Mutating a minibinder against an anti-anti-sigma factor

The target is an anti-anti-sigma factor from Actinoplanes lutulentus.

Target sequence: MSSDIFLGGTPLTVEIRRDTPSSSTVIALIGEVDRDSCSKVLQSVGQVLRDGNVPLRIRMDLAEVTFLDSAGIRTLLHCRRDATRTGCEFGIDPAHENVYQVIEISGLVEVFKLPPRA

Starting binder sequence: DSKVYKRFEGMTAEETLRELLEFFAQYNGDRAKEAISKRYSKLKTESEKRAYVYLLIEIGEDDIEQ

Structure prediction before any mutation:
Amino acid sequence: MSSDIFLGGTPLTVEIRRDTPSSSTVIALIGEVDRDSCSKVLQSVGQVLRDGNVPLRIRMDLAEVTFLDSAGIRTLLHCRRDATRTGCEFGIDPAHENVYQVIEISGLVEVFKLPPRA
Amino acid sequence: DSKVYKRFEGMTAEETLRELLEFFAQYNGDRAKEAISKRYSKLKTESEKRAYVYLLIEIGEDDIEQ
């Protein structure tokens, strides 16, 4: 520990909460989503879609995502493609203002079903 | 990266968008194509149009390069 220099990827925490009665799953991300962390997002969504009870809807909670770049957007599009192929709805709600701005600039607000700004 | 940008060298913003729309439609369906077209249609200047298509290239980067 004392000799370690953190030079690796950006830390990202993923929390998964399943709501069986509504057949929905919330995937909350905490941290930064970029080229170094995006594989964890893809793996987490993939795990939800491969479970025995694929939900009707995945809701990405990005309220605690402070940074999202093009690699992160690409990863979210991969996740959406995979969910849609199984018949699972995919969307982002809520989103940190920084995330909202990047998705808005990319023209993908409707694709990810972002709610209107408060 | 640099290889995907060379693919679009010499193309107008409109020509580049047309190819990107086909890619994003195959990748994420007609809803993605429609959203991107709508966003592009609201841009006023060539500089804004260029910046937007470069962002789309960056988003699709490794997937487009195949």
């Amino acid at each position: 520990m004392s000799s370690d220099i953190f030079l690796g990827g950006t830390p990202l925490t993923v929390e998964i909460r399943r709501d069986t009665p509504s057949s929905s799953t919330v995937i909350a991300l905490i941290g930064e989503v970029d080229r170094d962390s995006c594989s964890k997002v893809l793996q987490s969504v993939g795990q939800v879609l491969r479970d025995g009870n694929v939900p009707l809807r995945i809701r990405m909670d990005l309220a605690e995502v402070t940074f999202l770049d093009s690699a992160g957007i690409r990863t979210l599009l991969h996740c959406r493609r995979d969910a849609t192929r199984t018949g699972c709805e995919f969307g982002i709600d809520p989103a940190h203002e920084n995330v909202y701005q990047v998705i808005e600039i990319s023209g993908l607000v409707e694709v990810f079903k972002l709610p209107p700004r408060a | 990266d640099s290889k995907v940008y060379k693919r679009f060298e010499g193309m107008t913003a409109e020509e580049t968008l047309r190819e990107l729309l086909e890619f994003f439609a195959q990748y994420n369906g007609d809803r993605a194509k429609e959203a991107i077209s709508k966003r592009y249609s609201k841009l006023k200047t060539e500089s804004e149009k260029r910046a937007y298509v470069y962002l789309l290239i960056e988003i699709g980067e490794d997937d487009i390069e195949q």

All structures and binding effects described here are predicted by computation, not measured in the laboratory.

The first candidate mutates binder leucine 55 to isoleucine. Leu55, in the fourth helix, packs against target Ile105 and Ser106. Predicted affinity is maintained, and the starting design remains the current lead. Isoleucine keeps only the Ser106 contact, suggesting that the contact with Ile105 is dispensable here.

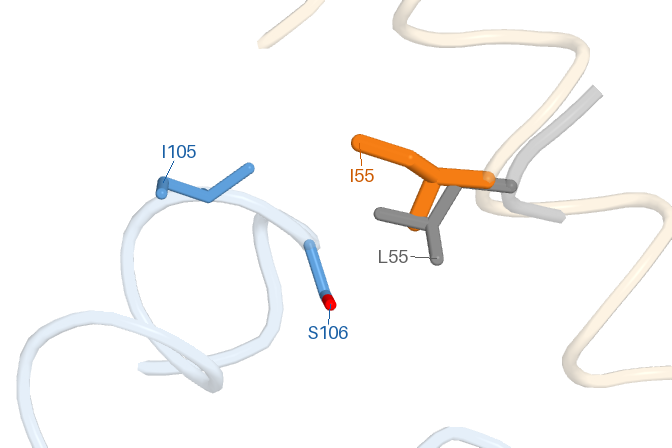
Leucine 55 to isoleucine beside target Ile105 and Ser106, with the old side chain gray, the new one orange and target residues blue. Throughout, dashed lines are the polar contacts of just the one model drawn; a bond that most other predictions lack is treated as absent in the text.

The next candidate changes asparagine 28 to tyrosine in the second helix. Asn28 rests against target Leu77 and hydrogen-bonds to its backbone and to Arg80. The mutation yields a tighter predicted binder, which becomes the current lead. Tyrosine gives up those hydrogen bonds and packs on Leu77 and His78, a surface that probably suits a broad ring. Binder Phe24 and Tyr27 lose their packing on this patch, while the Tyr27 backbone bonds to target Arg81 and binder Asp62 forms a salt bridge with target Arg74.

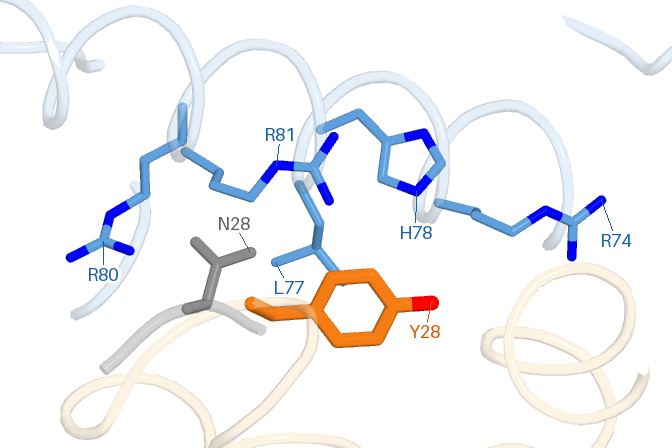
Asparagine 28 to tyrosine, with target Arg74, Leu77, His78, Arg80 and Arg81.

Isoleucine 36 to leucine alters a third-helix residue that only grazes target Ser106 and Leu108. The modelled interface binds worse, and Ile36 is kept. Leucine packs against Leu108, so the contacts do not explain the decline.

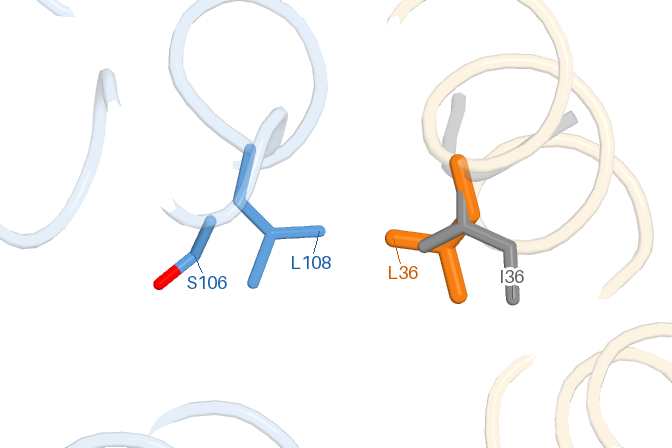
Isoleucine 36 to leucine, with target Ser106 and Leu108.

Another candidate combines arginine 31 to histidine, leucine 55 to phenylalanine and isoleucine 59 to leucine. On the target, Arg31 brushes Arg80 and Val111, Leu55 meets Ile105 and Ser106, and Ile59 packs on Ser70, Ile73 and Arg74, its backbone bonding to Arg74. The combination is a large predicted loss for binding and is discarded. His31 hydrogen-bonds to Arg80, but Phe55 loses Ile105 and Leu59 loses Ser70. The fourth helix may fit less closely, although no single mutation can be blamed.

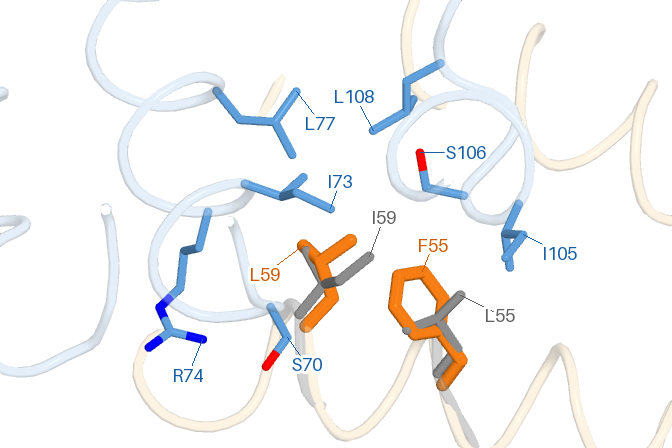
Isoleucine 59 to leucine and leucine 55 to phenylalanine, with target Ser70, Ile73, Arg74, Ile105 and Ser106.

Tyrosine 28 to asparagine, arginine 31 to histidine and glutamate 58 to tyrosine are applied together. Tyr28 covers target Leu77 and His78, Arg31 lies at the edge of the interface, and Glu58 packs on target Ser70 with a backbone bond to Arg74. This variant should bind far less tightly than the current lead, which stands. No reliable binding mode emerges. Since the starting design docks with Asn28, that reversion is probably not the whole cause.

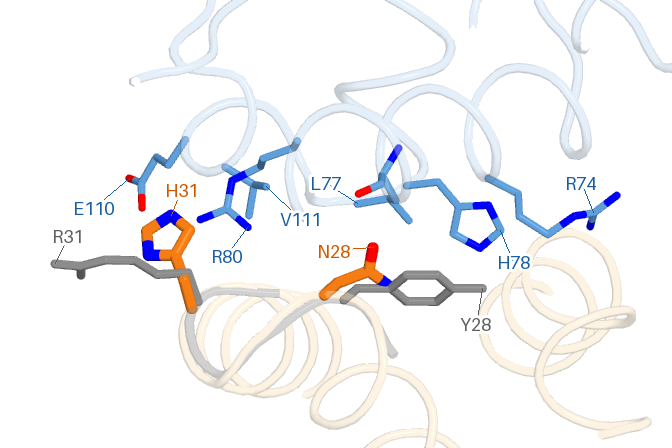
Tyrosine 28 to asparagine and arginine 31 to histidine, overlaid on the earlier pose, with target Leu77, His78, Arg80 and Val111.

Glutamate 58 to isoleucine replaces the same neighbor of target Ser70 and Arg74 on its own. Computed affinity decreases, so glutamate stays. Both contacts survive, but binder Arg31 now sits near the like-charged target Arg80. That repulsion may contribute, as may removing a negative charge near Arg74.

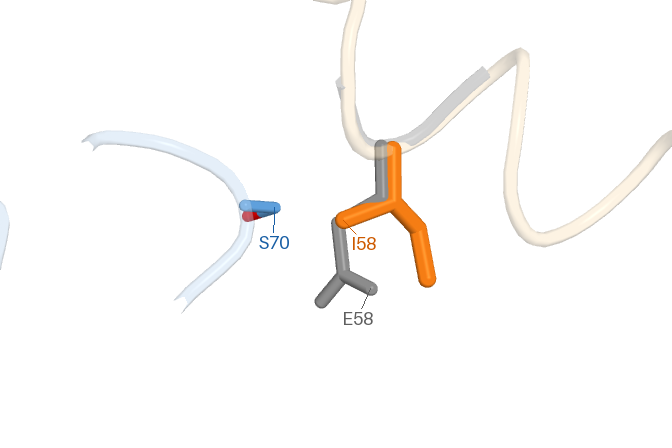
Glutamate 58 to isoleucine, with target Ser70.

The next candidate carries phenylalanine 24 to methionine, tyrosine 27 to glutamate and isoleucine 59 to phenylalanine. On the target, Phe24 skims Leu77, the Tyr27 backbone bonds to Arg81, and Ile59 sits against Ser70, Ile73 and Arg74. The set yields a much looser predicted binder and is dropped. Its position on the target is uncertain. A ring may be too bulky at position 59, but that effect is not isolated.

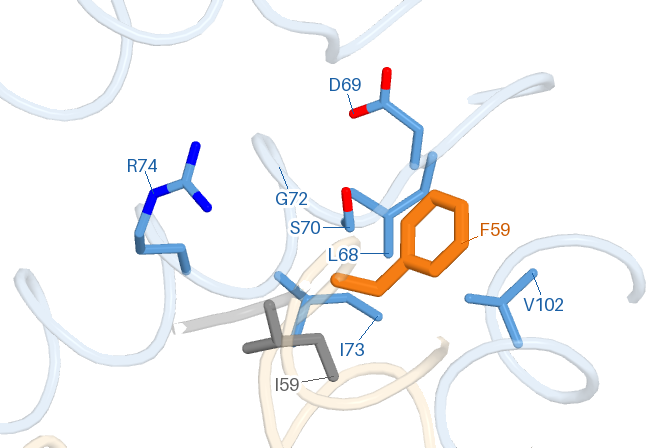
Isoleucine 59 to phenylalanine, overlaid on the earlier pose, with target Ser70, Ile73 and Arg74.

Alanine 32 to glutamate lengthens a third-helix residue that scarcely reaches target Val111. The modelled interface binds no differently, and alanine is retained. Glutamate packs on target Leu77 and Val111 and forms a salt bridge with Arg80. The cost of drawing a charge out of water may cancel these gains.

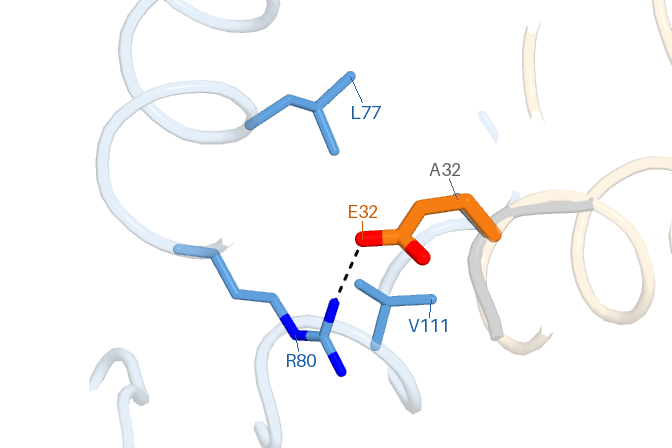
Alanine 32 to glutamate, with target Leu77, Arg80 and Val111.

Tyrosine 28 to lysine is paired with arginine 39 to methionine and leucine 56 to lysine. On the target, Tyr28 covers Leu77 and His78, Arg39 hydrogen-bonds to the Ile105 backbone and packs on Gly107, and Leu56 grazes Ser106. The result is a severe predicted loss for binding, leaving the current lead unchanged. No dependable complex is obtained. Losing both the ring and the arginine could weaken separate anchors at once.

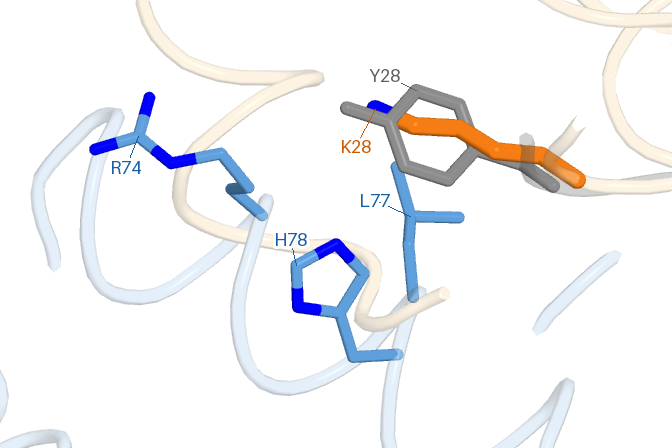
Tyrosine 28 to lysine, overlaid on the earlier pose, with target Arg74, Leu77 and His78.

A further candidate introduces phenylalanine 24 to valine, leucine 55 to histidine and aspartate 62 to threonine. The original residues respectively skim target Leu77, pack on Ile105 and Ser106, and pair with Arg74. The variant should bind much less tightly and is set aside. Val24 has no stable contact, His55 hydrogen-bonds to Ser106, and Thr62 cannot keep the salt bridge. The binder also shifts: Tyr28 leaves target His78 and meets Val111, and Arg31 replaces Lys38 as the partner of target Glu110. These new contacts apparently fail to compensate.

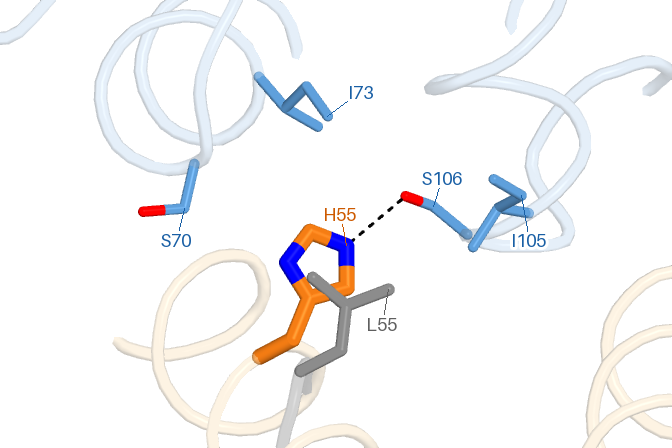
Leucine 55 to histidine, with target Ser70, Ile73, Ile105 and Ser106.

Phenylalanine 24 to isoleucine, tyrosine 28 to serine and glycine 60 to aspartate come next. Tyr28 packs on target Leu77 and His78, while Phe24 and Gly60 make only glancing contact with Leu77 and Arg74, respectively. Predicted affinity decreases sharply, and none is kept. The binder cannot be placed with confidence. Serine is probably too small to cover the patch, though either accompanying mutation could contribute.

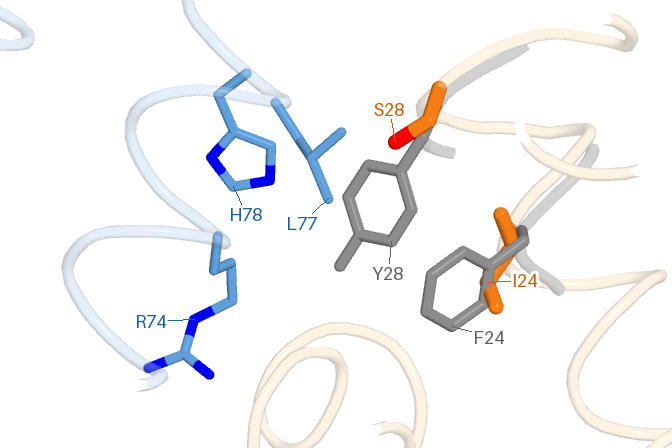
Tyrosine 28 to serine and phenylalanine 24 to isoleucine, overlaid on the earlier pose, with target Arg74, Leu77 and His78.

Arginine 39 to proline changes the third-helix residue that bonds to the target's Ile105 backbone and rests on Gly107. The mutation yields a far looser predicted binder, so arginine remains. Proline retains the Gly107 contact but not the hydrogen bond. It may also distort the helix, so the penalty need not reflect that bond alone.

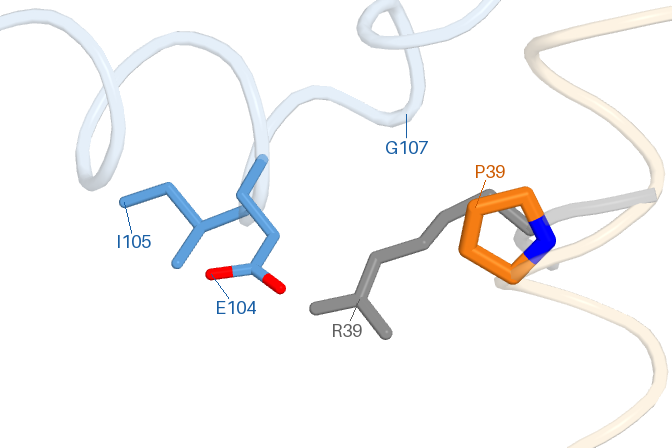
Arginine 39 to proline, with target Glu104, Ile105 and Gly107.

The following candidate has phenylalanine 24 to glutamine, tyrosine 28 to glutamate and arginine 31 to methionine. These positions respectively skim target Leu77, cover Leu77 and His78, and brush Arg80 and Val111. The computed interface binds much worse, and the current lead is retained. Gln24 makes no lasting contact, Met31 packs on Val111, and Glu28 keeps Leu77 and bonds to Arg80 through its backbone but loses His78. Binder Tyr27 trades its bond to target Arg81 for packing. Loss of the ring at position 28 is again a plausible contributor.

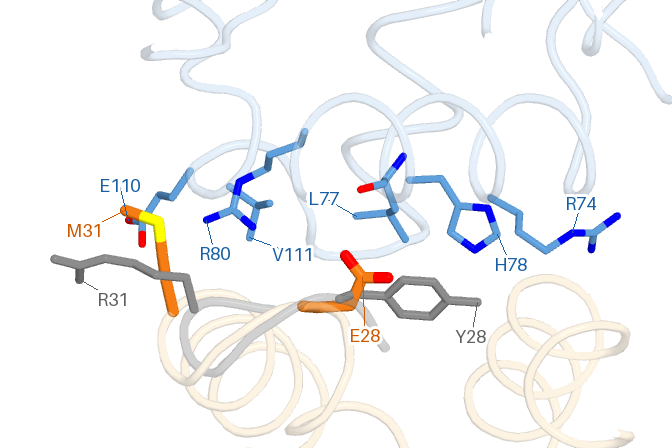
Tyrosine 28 to glutamate and arginine 31 to methionine, with target Leu77, His78, Arg80 and Val111.

Tyrosine 28 to aspartate is combined with alanine 35 to phenylalanine and glutamate 61 to glutamine. Tyr28 lies on target Leu77 and His78, Ala35 lightly contacts Gly107, Leu108 and Val111, and Glu61 just reaches Arg74. Together they are a large predicted loss for binding and are not adopted. No convincing arrangement is found. A charge against Leu77 or crowding at position 35 could each be responsible.

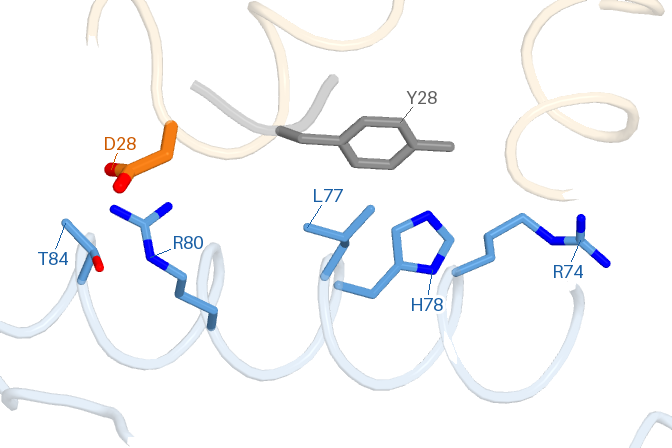
Tyrosine 28 to aspartate, overlaid on the earlier pose, with target Arg74, Leu77, His78 and Arg80.

Isoleucine 59 to aspartate alters the side chain seated against target Ser70, Ile73 and Arg74. This variant should bind far less tightly, and isoleucine is kept. This one mutation is enough to leave the binder without a well-defined placement. Despite the nearby arginine, the site appears to need nonpolar packing that a short, charged side chain cannot supply.

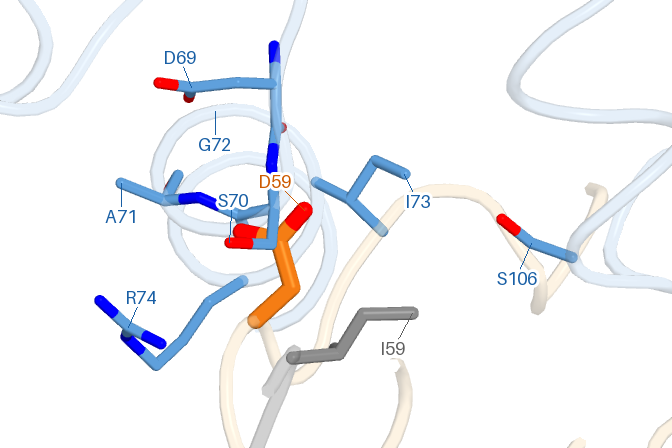
Isoleucine 59 to aspartate, overlaid on the earlier pose, with target Ser70, Ile73 and Arg74.

Another candidate joins tyrosine 28 to histidine, alanine 32 to valine and leucine 55 to tryptophan. The old residues respectively cover target Leu77 and His78, graze Val111, and pack on Ile105 and Ser106. Predicted affinity increases, and this becomes the current lead. His28 preserves the ring contacts, and Val32 packs on Val111. Trp55 leaves Ile105 but spans target Asp69, Ser70, Val102 and Ser106, hydrogen-bonding to Ser106. Binder Tyr27 gains packing on target Arg81 and Glu61 pairs with target Arg35, while Asp62 loses its packing on Arg74. Broader coverage probably helps, but the credit belongs to the set.

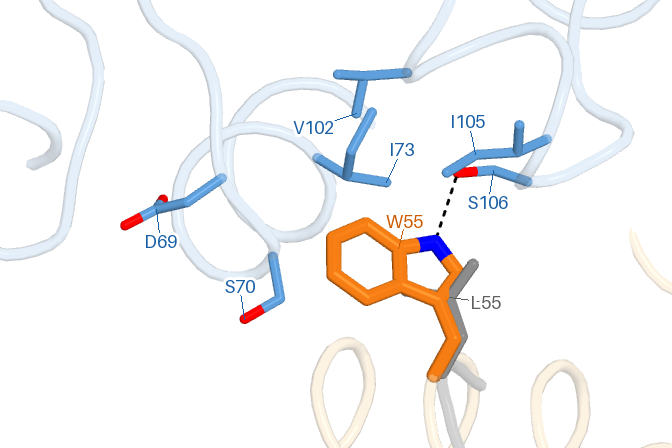
Leucine 55 to tryptophan, with target Asp69, Ser70, Val102, Ile105 and Ser106.

Glutamate 61 to aspartate shortens a fourth-helix residue that now forms salt bridges with target Arg35 and Arg74. The mutation yields a predicted binder equivalent to the current lead, and glutamate stays. Aspartate loses Arg35 but packs and pairs with Arg74, which apparently suffices.

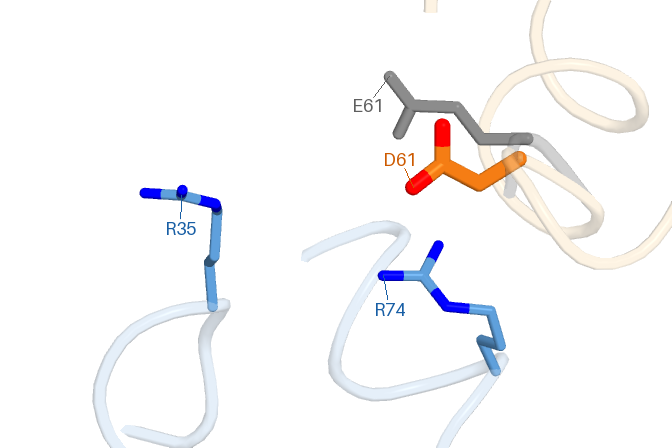
Glutamate 61 to aspartate, with target Arg35 and Arg74.

The best design overall thus differs from the start by asparagine 28 to histidine, alanine 32 to valine and leucine 55 to tryptophan. Its interface is modelled with confidence, and it is predicted to bind far better than the starting design.

Final binder sequence: DSKVYKRFEGMTAEETLRELLEFFAQYHGDRVKEAISKRYSKLKTESEKRAYVYWLIEIGEDDIEQ

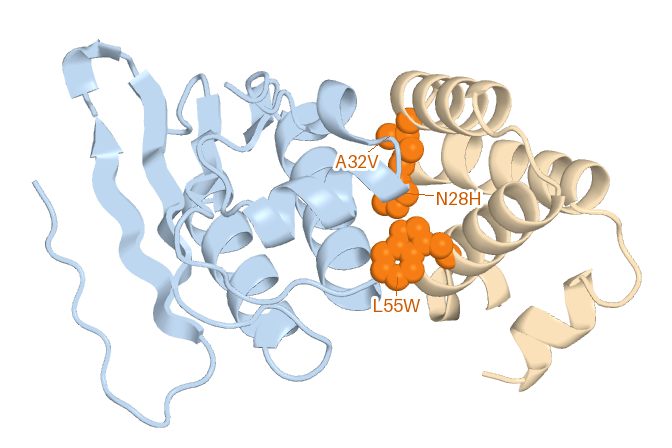
The final complex, with the target pale blue, the binder pale orange and side chains that differ from the start as orange spheres.

Against this target, the predictions favor isoleucine at binder position 59, seated on target Ser70, Ile73 and Arg74, and a ring at position 28 over target Leu77 and His78. Tryptophan at 55, reaching from target Asp69 to Ser106, and valine at 32, against target Val111, are favored as a set with His28. Around this packing, binder Arg39 and Tyr52 bond to the target backbone at Ile105 and Ser106, and Lys38 pairs with target Glu110. The binder's acidic residues at 58, 61, 62 and 63 face target Arg35, Arg74 and His78, with either acid tolerated at 61.

The predictions disfavor aspartate at 59, proline at 39, leucine at 36 and isoleucine at 58. Every variant that removes the ring at 28 also fares poorly, although each carries other mutations. An added salt bridge or packing contact does not by itself ensure tighter predicted binding.